# Side-chain chemistry of a minibinder against a NUDIX domain protein

The target was a NUDIX domain-containing protein from Chloroflexota, possibly one domain of a larger protein. Its binding site comprised a helix, neighboring loops and a short stretch of strand, with many glutamates surrounding a methionine.

Target sequence: MNRIRPISICVFKNNNHILVFEGHDTVRNETYYRPLGGGIEFGESGEVAIRREIMEELHTEIEELKYLGFLENIFVHNGKAGHEIVMVYDGVLTESTLYEQAEMEVEEANGERIRVVWRKLDDFEEGKSILYPKGLIELLV

Starting binder sequence: DKEFYKKQLKVFKKYVAILIENELLTKKDEKEALKVIVDLDYLLNSTDDEEIFEEYLNKMKSFYRLGKMNRAERRAQ

Folding the sequences together gives this model.
């Protein structure tokens, strides 16, 4: 069923890099990236949701959490339409060793392991890599 | 070393607290999560057996996965 999903994402910066998961659209044969996060559950604030999601994904807490604004993410992934209202945060990971790893893996609900990497902001600004949601770069500068 | 497992337990405690506060756990899963917390806390103070700490780390990871799975199933309905 097509519905609009409320989600929270958090941008973590490491110098001129941001932490993103790597996705692949099999219909378009395209690699894309977006910050970590997930769905806001009924009764949950966006802030609580992003803290919960990062604990689930990276097993760590967030410090200095700051709300940056919201974005609309309207897209097609693997031929299916998606529509999200995205609360965007920035923050600092409390587990400092995550800043020393070039990449890591996160397990999704279905057992799929997703590659998570530090990527240069310049790659997204110059159009060398695809970053979702659209407009995210403008919130970070 | 024990400090790594202590840090992971601290994060897991906060995770479980959030889930309880926001009514995202069944009573059964709450009881099981609290048992994992109590047991690992005791073991960290009574032994240096890293193999059993790793066993409990895997139990905590299973809870992280269970939380994501249950929410995905609800949204699919």
């Amino acid at each position: 069923m097509n519905r609009i999903r409320p989600i929270s994402i958090c941008v973590f910066k490491n110098n001129n890099h941001i932490l993103v998961f790597e996705g692949h659209d099999t219909v378009r044969n395209e690699t894309y990236y977006r910050p970590l996060g997930g769905g806001i559950e009924f009764g949950e604030s966006g802030e609580v949701a992003i803290r919960r999601e990062i604990m689930e994904e990276l097993h760590t807490e967030i410090e200095e959490l700051k709300y940056l604004g919201f974005l609309e993410n309207i897209f097609v992934h693997n031929g299916k339409a998606g529509h999200e209202i995205v609360m965007v945060y920035d923050g600092v990971l409390t587990e400092s060793t995550l800043y020393e790893q070039a990449e890591m893996e996160v397990e999704e609900a279905n057992g799929e392991r997703i590659r998570v990497v530090w990527r240069k902001l310049d790659d997204f600004e110059e159009g060398k890599s695809i970053l979702y949601p659209k407009g995210l770069i403008e919130l970070l500068v | 070393d024990k400090e790594f497992y202590k840090k992971q337990l601290k994060v897991f405690k906060k995770y479980v607290a959030i889930l309880i506060e926001n009514e995202l756990l069944t009573k059964k899963d709450e009881k099981e999560a609290l048992k994992v917390i109590v047991d690992l806390d005791y073991l960290l103070n009574s032994t240096d057996d890293e193999e059993i700490f790793e066993e409990y780390l895997n139990k905590m990871k299973s809870f992280y996965r269970l939380g994501k799975m249950n929410r995905a199933e609800r949204r699919a309905q």

All structures and binding outcomes here were predictions, with no affinity measurements behind them.

The 77-residue binder used its first and third helices. From helix 1, Val11, Tyr15 and Ile18 gathered around target Met55. Helix 3 added Tyr64 to that cluster and directed basic side chains toward target Glu41, Glu53, Glu56 and Glu107. Every mutation was in the binder, and each variant was built from and compared with the current lead, the best design up to that point.

## The ends of the binding helices

Variant 1 combined methionine 69 to glutamine with arginine 74 to aspartate, both in helix 3, and was predicted to bind better. Position 69 only grazed target Ala109 before and after. Asp74 replaced a salt bridge to target Glu41 with a pairing of like charges, and binder Arg71 also lost its bridge to that glutamate. These contacts did not explain the gain. Both mutations were carried forward.

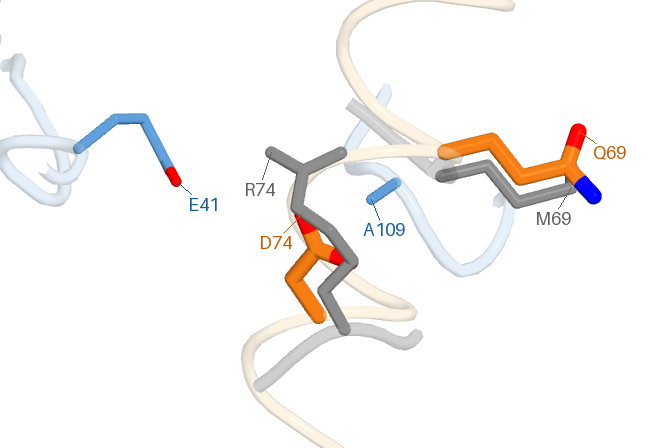
Arginine 74 to aspartate and methionine 69 to glutamine, with old side chains in gray, new ones in orange, and target Glu41 and Ala109 in blue. Dashes in these pictures mark polar contacts in a single prediction; the text follows the consensus of the predictions, so the two can differ.

In variant 2, lysine 7 to arginine in helix 1, the modelled interaction got stronger. Both residues formed a salt bridge with target Glu95, but arginine's broad guanidinium group may have met the carboxylate more readily. Elsewhere, binder Gln8 gained a hydrogen bond to the backbone of target His59, while binder Arg75 left the vicinity of target Arg5 and paired with target Glu108. This became the current lead.

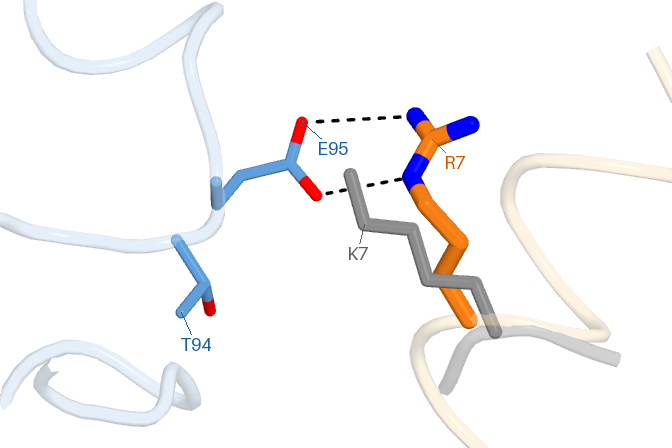
Lysine 7 to arginine, with target Thr94 and Glu95.

## Around the target helix

Variant 3, tyrosine 15 to asparagine in helix 1, was strongly disfavored by the calculation. The tyrosine had lain against target Arg52, Met55 and Glu56, hydrogen bonding to the last. Asparagine can also form hydrogen bonds, but it probably lacked the reach and ring surface needed here. The mutant could not be placed reliably on the target.

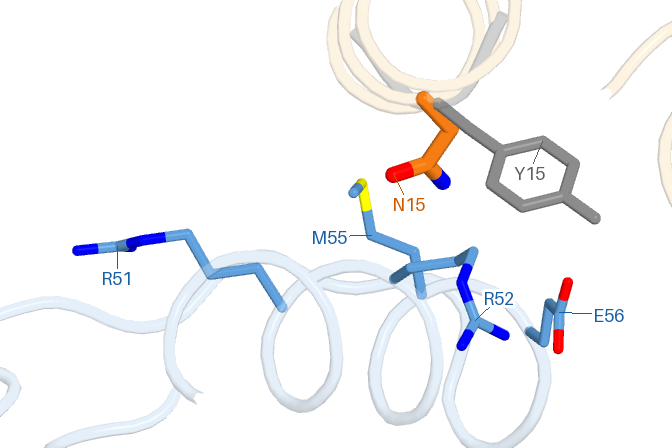
Tyrosine 15 to asparagine, overlaid on the earlier pose, with target Arg51, Arg52, Met55 and Glu56.

Variant 4 paired arginine 7 to tyrosine with arginine 71 to lysine and was predicted to bind far worse. Tyr7 exchanged the salt bridge with target Glu95 for simple contact, adding hydrogen bonds to target Thr60 and Thr94. In helix 3, Lys71 kept the bridge to target Glu56 but no longer rested against target Glu41 and Arg52. Either mutation could have been responsible, and a new bridge from binder Lys10 to target Glu61 did not compensate.

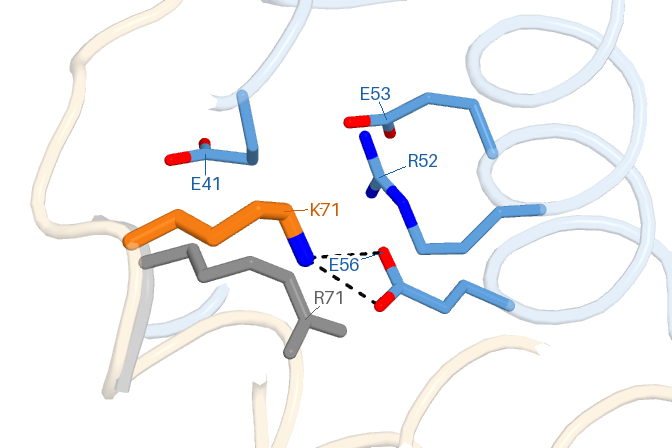
Arginine 71 to lysine, with target Glu41, Arg52, Glu53 and Glu56.

With lysine 68 to asparagine in variant 5, the modelled interaction became much weaker. This helix 3 lysine had stretched along target Glu56, Glu57 and Ala109 and hydrogen bonded to the backbone of target Glu107. A short, neutral amide was probably a poor substitute in such acidic surroundings, and no dependable binding arrangement emerged.

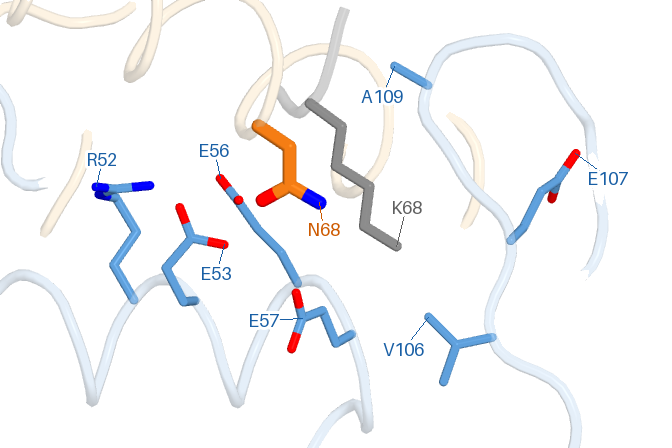
Lysine 68 to asparagine, overlaid on the earlier pose, with target residues including Glu56, Glu57, Glu107 and Ala109.

## The acidic loops and their neighbors

Variant 6, aspartate 74 to arginine, restored the starting residue and was predicted to improve binding. Asp74 had made a backbone hydrogen bond to target Arg5, whereas Arg74 had no persistent partner. The binder shifted: its Arg71 gained bridges to target Glu41 and Glu53, and its Phe4 met target Glu95, while some packing against target Arg52 and Glu41 was lost. The benefit may have come from this repositioning, since the opposite mutation had also been part of a favored variant. This became the current lead, retaining Arg7 and Gln69.

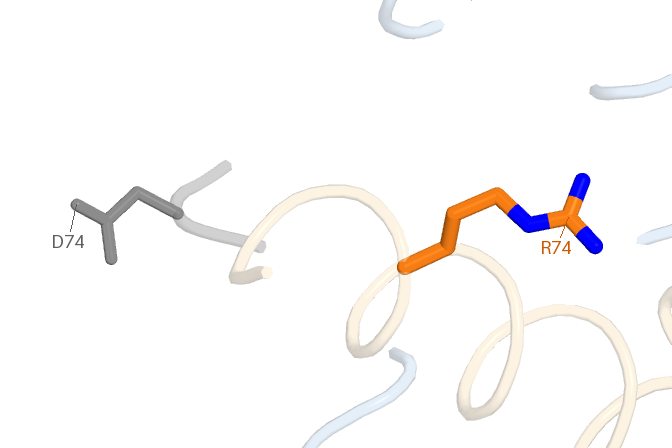
Aspartate 74 to arginine, with the old binder overlaid on the new pose and no target residue near enough to draw.

Variant 7 made two helix 1 mutations, phenylalanine 4 to tyrosine and isoleucine 18 to leucine, and left predicted binding about the same. Either ring lay against target Glu95, while position 18 moved from target Met55 to target Arg52. The conservative pair seemed tolerated but was not kept.

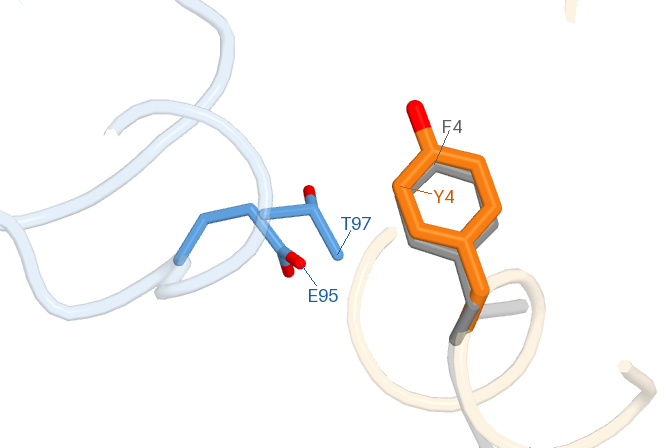
Phenylalanine 4 to tyrosine, with target Glu95 and Thr97.

Arginine 71 to glutamate, variant 8, was predicted to impair binding severely. Despite lying near target Arg52, the binder's arginine had bridged to target Glu41, Glu53 and Glu56. Reversing its charge presumably turned that attraction into repulsion, and the binder's placement became uncertain.

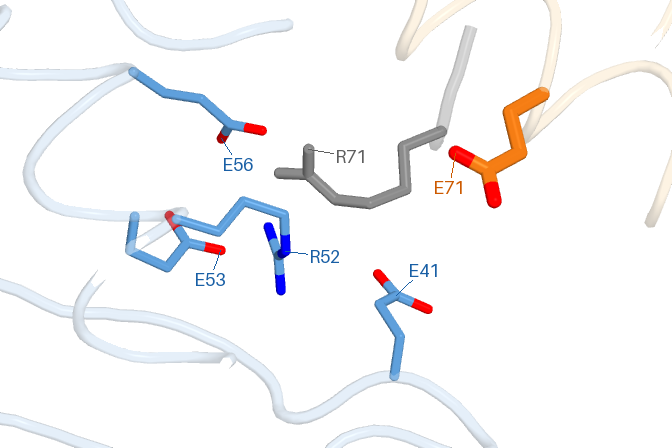
Arginine 71 to glutamate, with target Glu41, Arg52, Glu53 and Glu56.

Variant 9 joined lysine 59 to leucine with glutamine 69 to lysine, both in helix 3, and the calculation strongly disfavored it. Binder position 59 had no lasting target contact in either form. Gln69 had by now settled against target Ala109, which Lys69 only brushed. Binder Phe4 lost target Glu95, although packing on the target helix increased. These modest changes did not readily explain so large a loss.

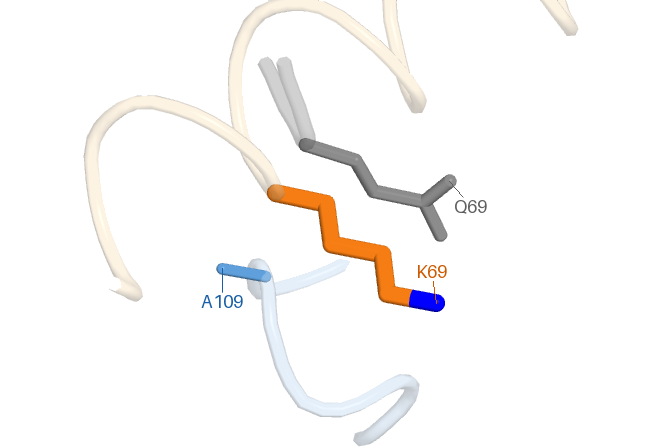
Glutamine 69 to lysine, with target Ala109.

Variant 10, phenylalanine 4 to asparagine, made the modelled interaction far weaker. The ring's contact with target Glu95 disappeared, as did the hydrogen bond from binder Gln8 to target His59. A large aromatic group can cover a glutamate's methylene groups, and this may have steadied the beginning of helix 1.

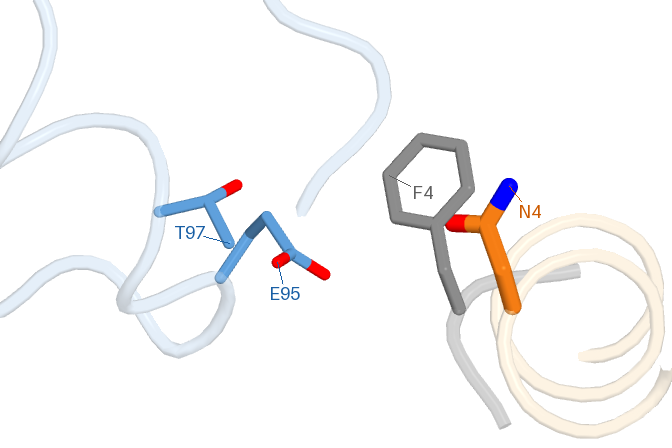
Phenylalanine 4 to asparagine, with target Glu95 and Thr97.

Variant 11 carried serine 46 to asparagine and arginine 75 to glutamate, and was predicted to bind much worse. Position 46, in helix 2, made no sustained contact either way. Near the end of helix 3, Glu75 still touched target Glu41, but like charges replaced a salt bridge. That repulsion was the likelier cause, though it was not tested alone.

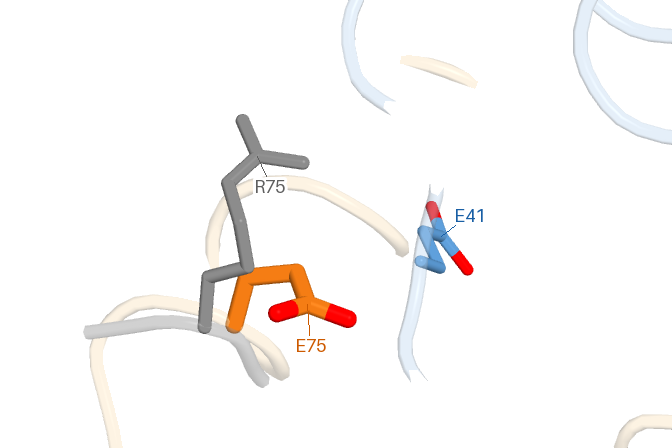
Arginine 75 to glutamate, with target Glu41.

## The flanks of the site

Alanine 72 to arginine, variant 12, made little difference to the modelled interaction. The helix 3 alanine had no regular partner, and arginine merely skimmed target Ala109 and Asn110. Extra positive charge apparently offered little without a carboxylate to pair with, and the current lead stood.

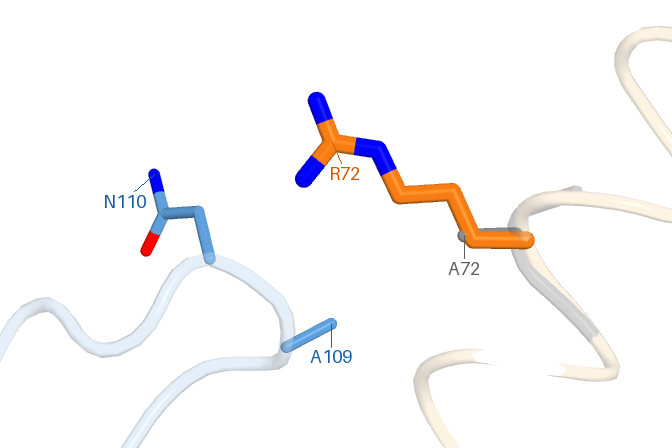
Alanine 72 to arginine, with target Ala109 and Asn110.

Variant 13, arginine 65 to asparagine in helix 3, was neither favored nor disfavored by the calculation. Packing and a salt bridge with target Glu107 gave way to a hydrogen bond with the same residue, suggesting that a neutral polar contact sufficed. Arg65 was retained.

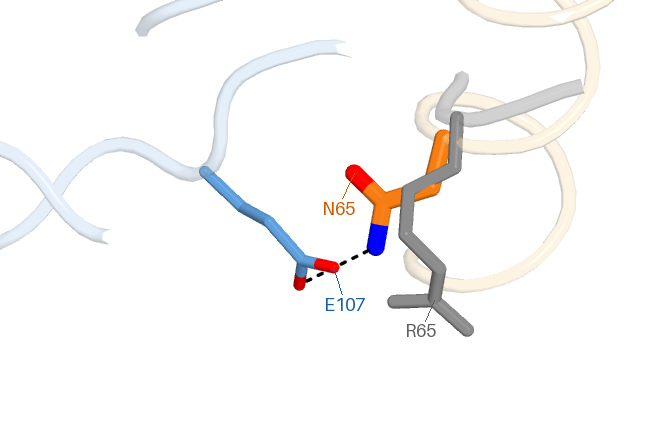
Arginine 65 to asparagine, with target Glu107.

Variant 14 tested phenylalanine 4 to tyrosine alone, and predicted binding was essentially unchanged. Both rings rested on target Glu95. Together with the asparagine result, this suggested that the ring mattered and the hydroxyl added little. Phe4 stayed.

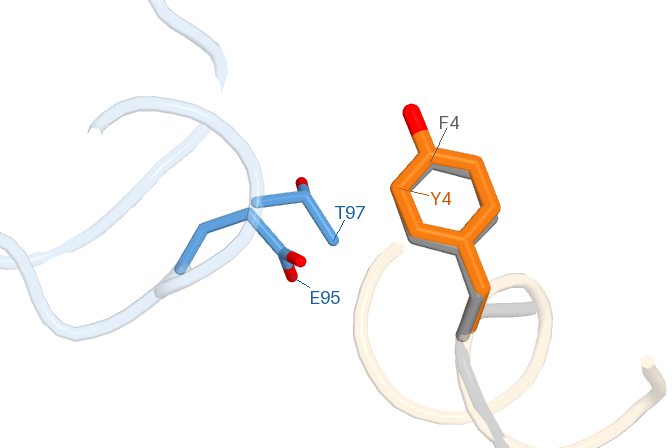
Phenylalanine 4 to tyrosine, beside target Glu95 and Thr97.

## Across the binding face

Variant 15 combined lysine 68 to arginine with arginine 75 to leucine and was predicted to impair binding greatly. Lys68 had reached the backbone of target Glu107, and Arg75 had paired with target Glu41. A bulkier guanidinium may have fitted poorly at 68, and leucine cannot form a salt bridge. With no trustworthy model of the complex and both changes made together, their effects could not be separated.

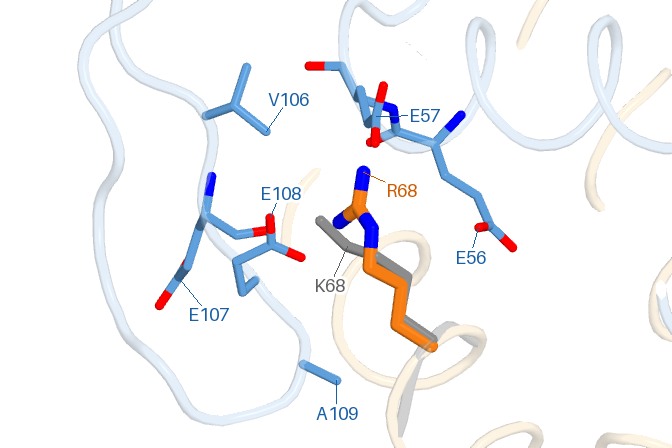
Lysine 68 to arginine, overlaid on the earlier pose, with target residues including Glu56, Glu107 and Ala109.

In variant 16, tyrosine 64 to serine with arginine 75 to lysine, the modelled interaction got much weaker. Tyr64 had covered target Met55 and His59, whereas serine scarcely reached target Glu56. Lys75 preserved the bridge to target Glu41 but not the packing, and binder Arg71 lost its bridge to target Glu53. The missing ring was a plausible cause, though neither mutation was isolated.

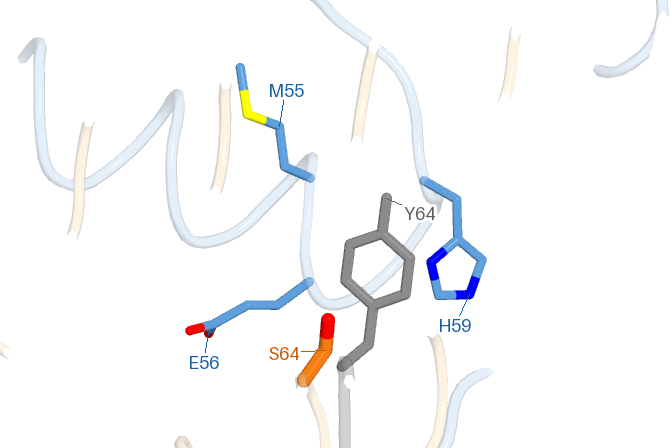
Tyrosine 64 to serine, with target Met55, Glu56 and His59.

Variant 17, arginine 7 to lysine, was predicted to bind worse. The salt bridge to target Glu95 dwindled to a glancing contact. As in variant 2, arginine seemed to engage this glutamate better than lysine did, despite their equal charge.

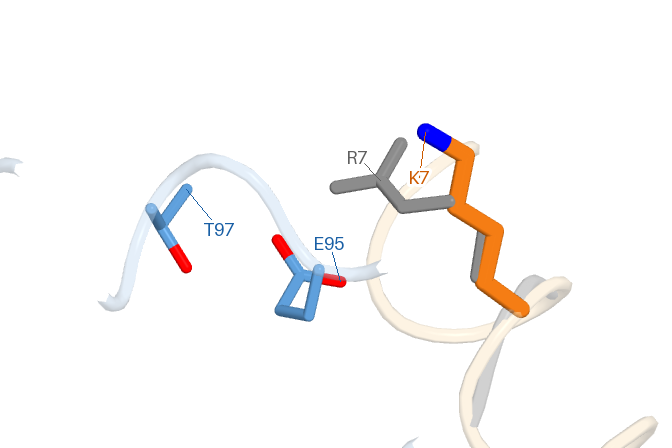
Arginine 7 to lysine, with target Glu95 and Thr97.

Arginine 71 to histidine, variant 18, was heavily disfavored by the calculation. Histidine is shorter and mostly uncharged at neutral pH, so it probably could not replace the bridges to target Glu41, Glu53 and Glu56. No reliable pose was obtained.

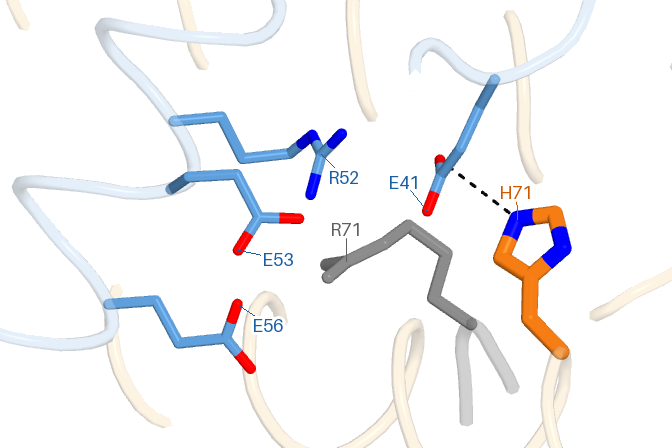
Arginine 71 to histidine, with target Glu41, Arg52, Glu53 and Glu56.

Variant 19, arginine 71 to lysine alone, was predicted to bind far worse. The binder shifted, and Lys71 touched target Glu41 and Arg52 but bridged only to target Glu56. Positive charge alone was therefore insufficient, probably because lysine's amine cannot spread hydrogen bonds as widely as a guanidinium group.

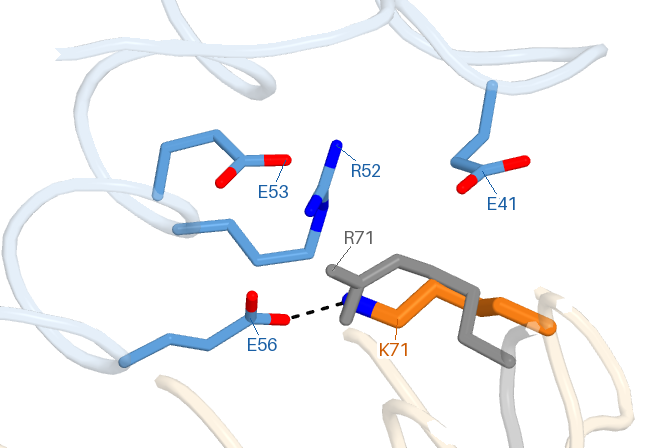
Arginine 71 to lysine, among target Glu41, Arg52, Glu53 and Glu56.

## The whole interface

The best design was variant 6, which differed from the start by lysine 7 to arginine and methionine 69 to glutamine. It was predicted to bind far better than the starting binder, and its interface was modelled with confidence.

Final binder sequence: DKEFYKRQLKVFKKYVAILIENELLTKKDEKEALKVIVDLDYLLNSTDDEEIFEEYLNKMKSFYRLGKQNRAERRAQ

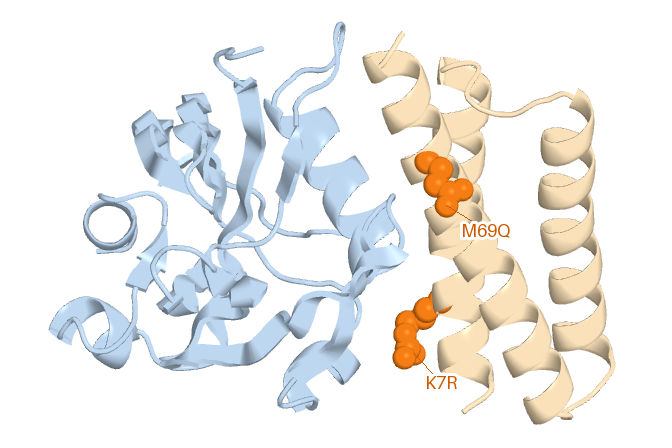
The final complex, with the target in pale blue, the binder in pale orange, and the changed binder side chains, Arg7 and Gln69, as orange spheres.

The predictions favored a binder that covered target Met55 with nonpolar surface and reached the surrounding glutamates with long basic side chains. Single mutations supported tyrosine at binder position 15, an aromatic ring at 4, lysine at 68, and specifically arginine at 7 and 71. Support for binder Tyr64, Gln69 and Arg75 was less direct, coming from paired mutations. Binder Val11 and Ile18 completed the nonpolar cluster, while positions 65 and 72 tolerated the substitutions tried.

The predictions argued against replacing the interface rings or binder Lys68 with small polar residues, and against acidic residues at position 71 and probably 75. They also cautioned against treating lysine and arginine as interchangeable: on this acidic surface, positive charge appeared most useful when the side chain had the length and shape to meet its partners.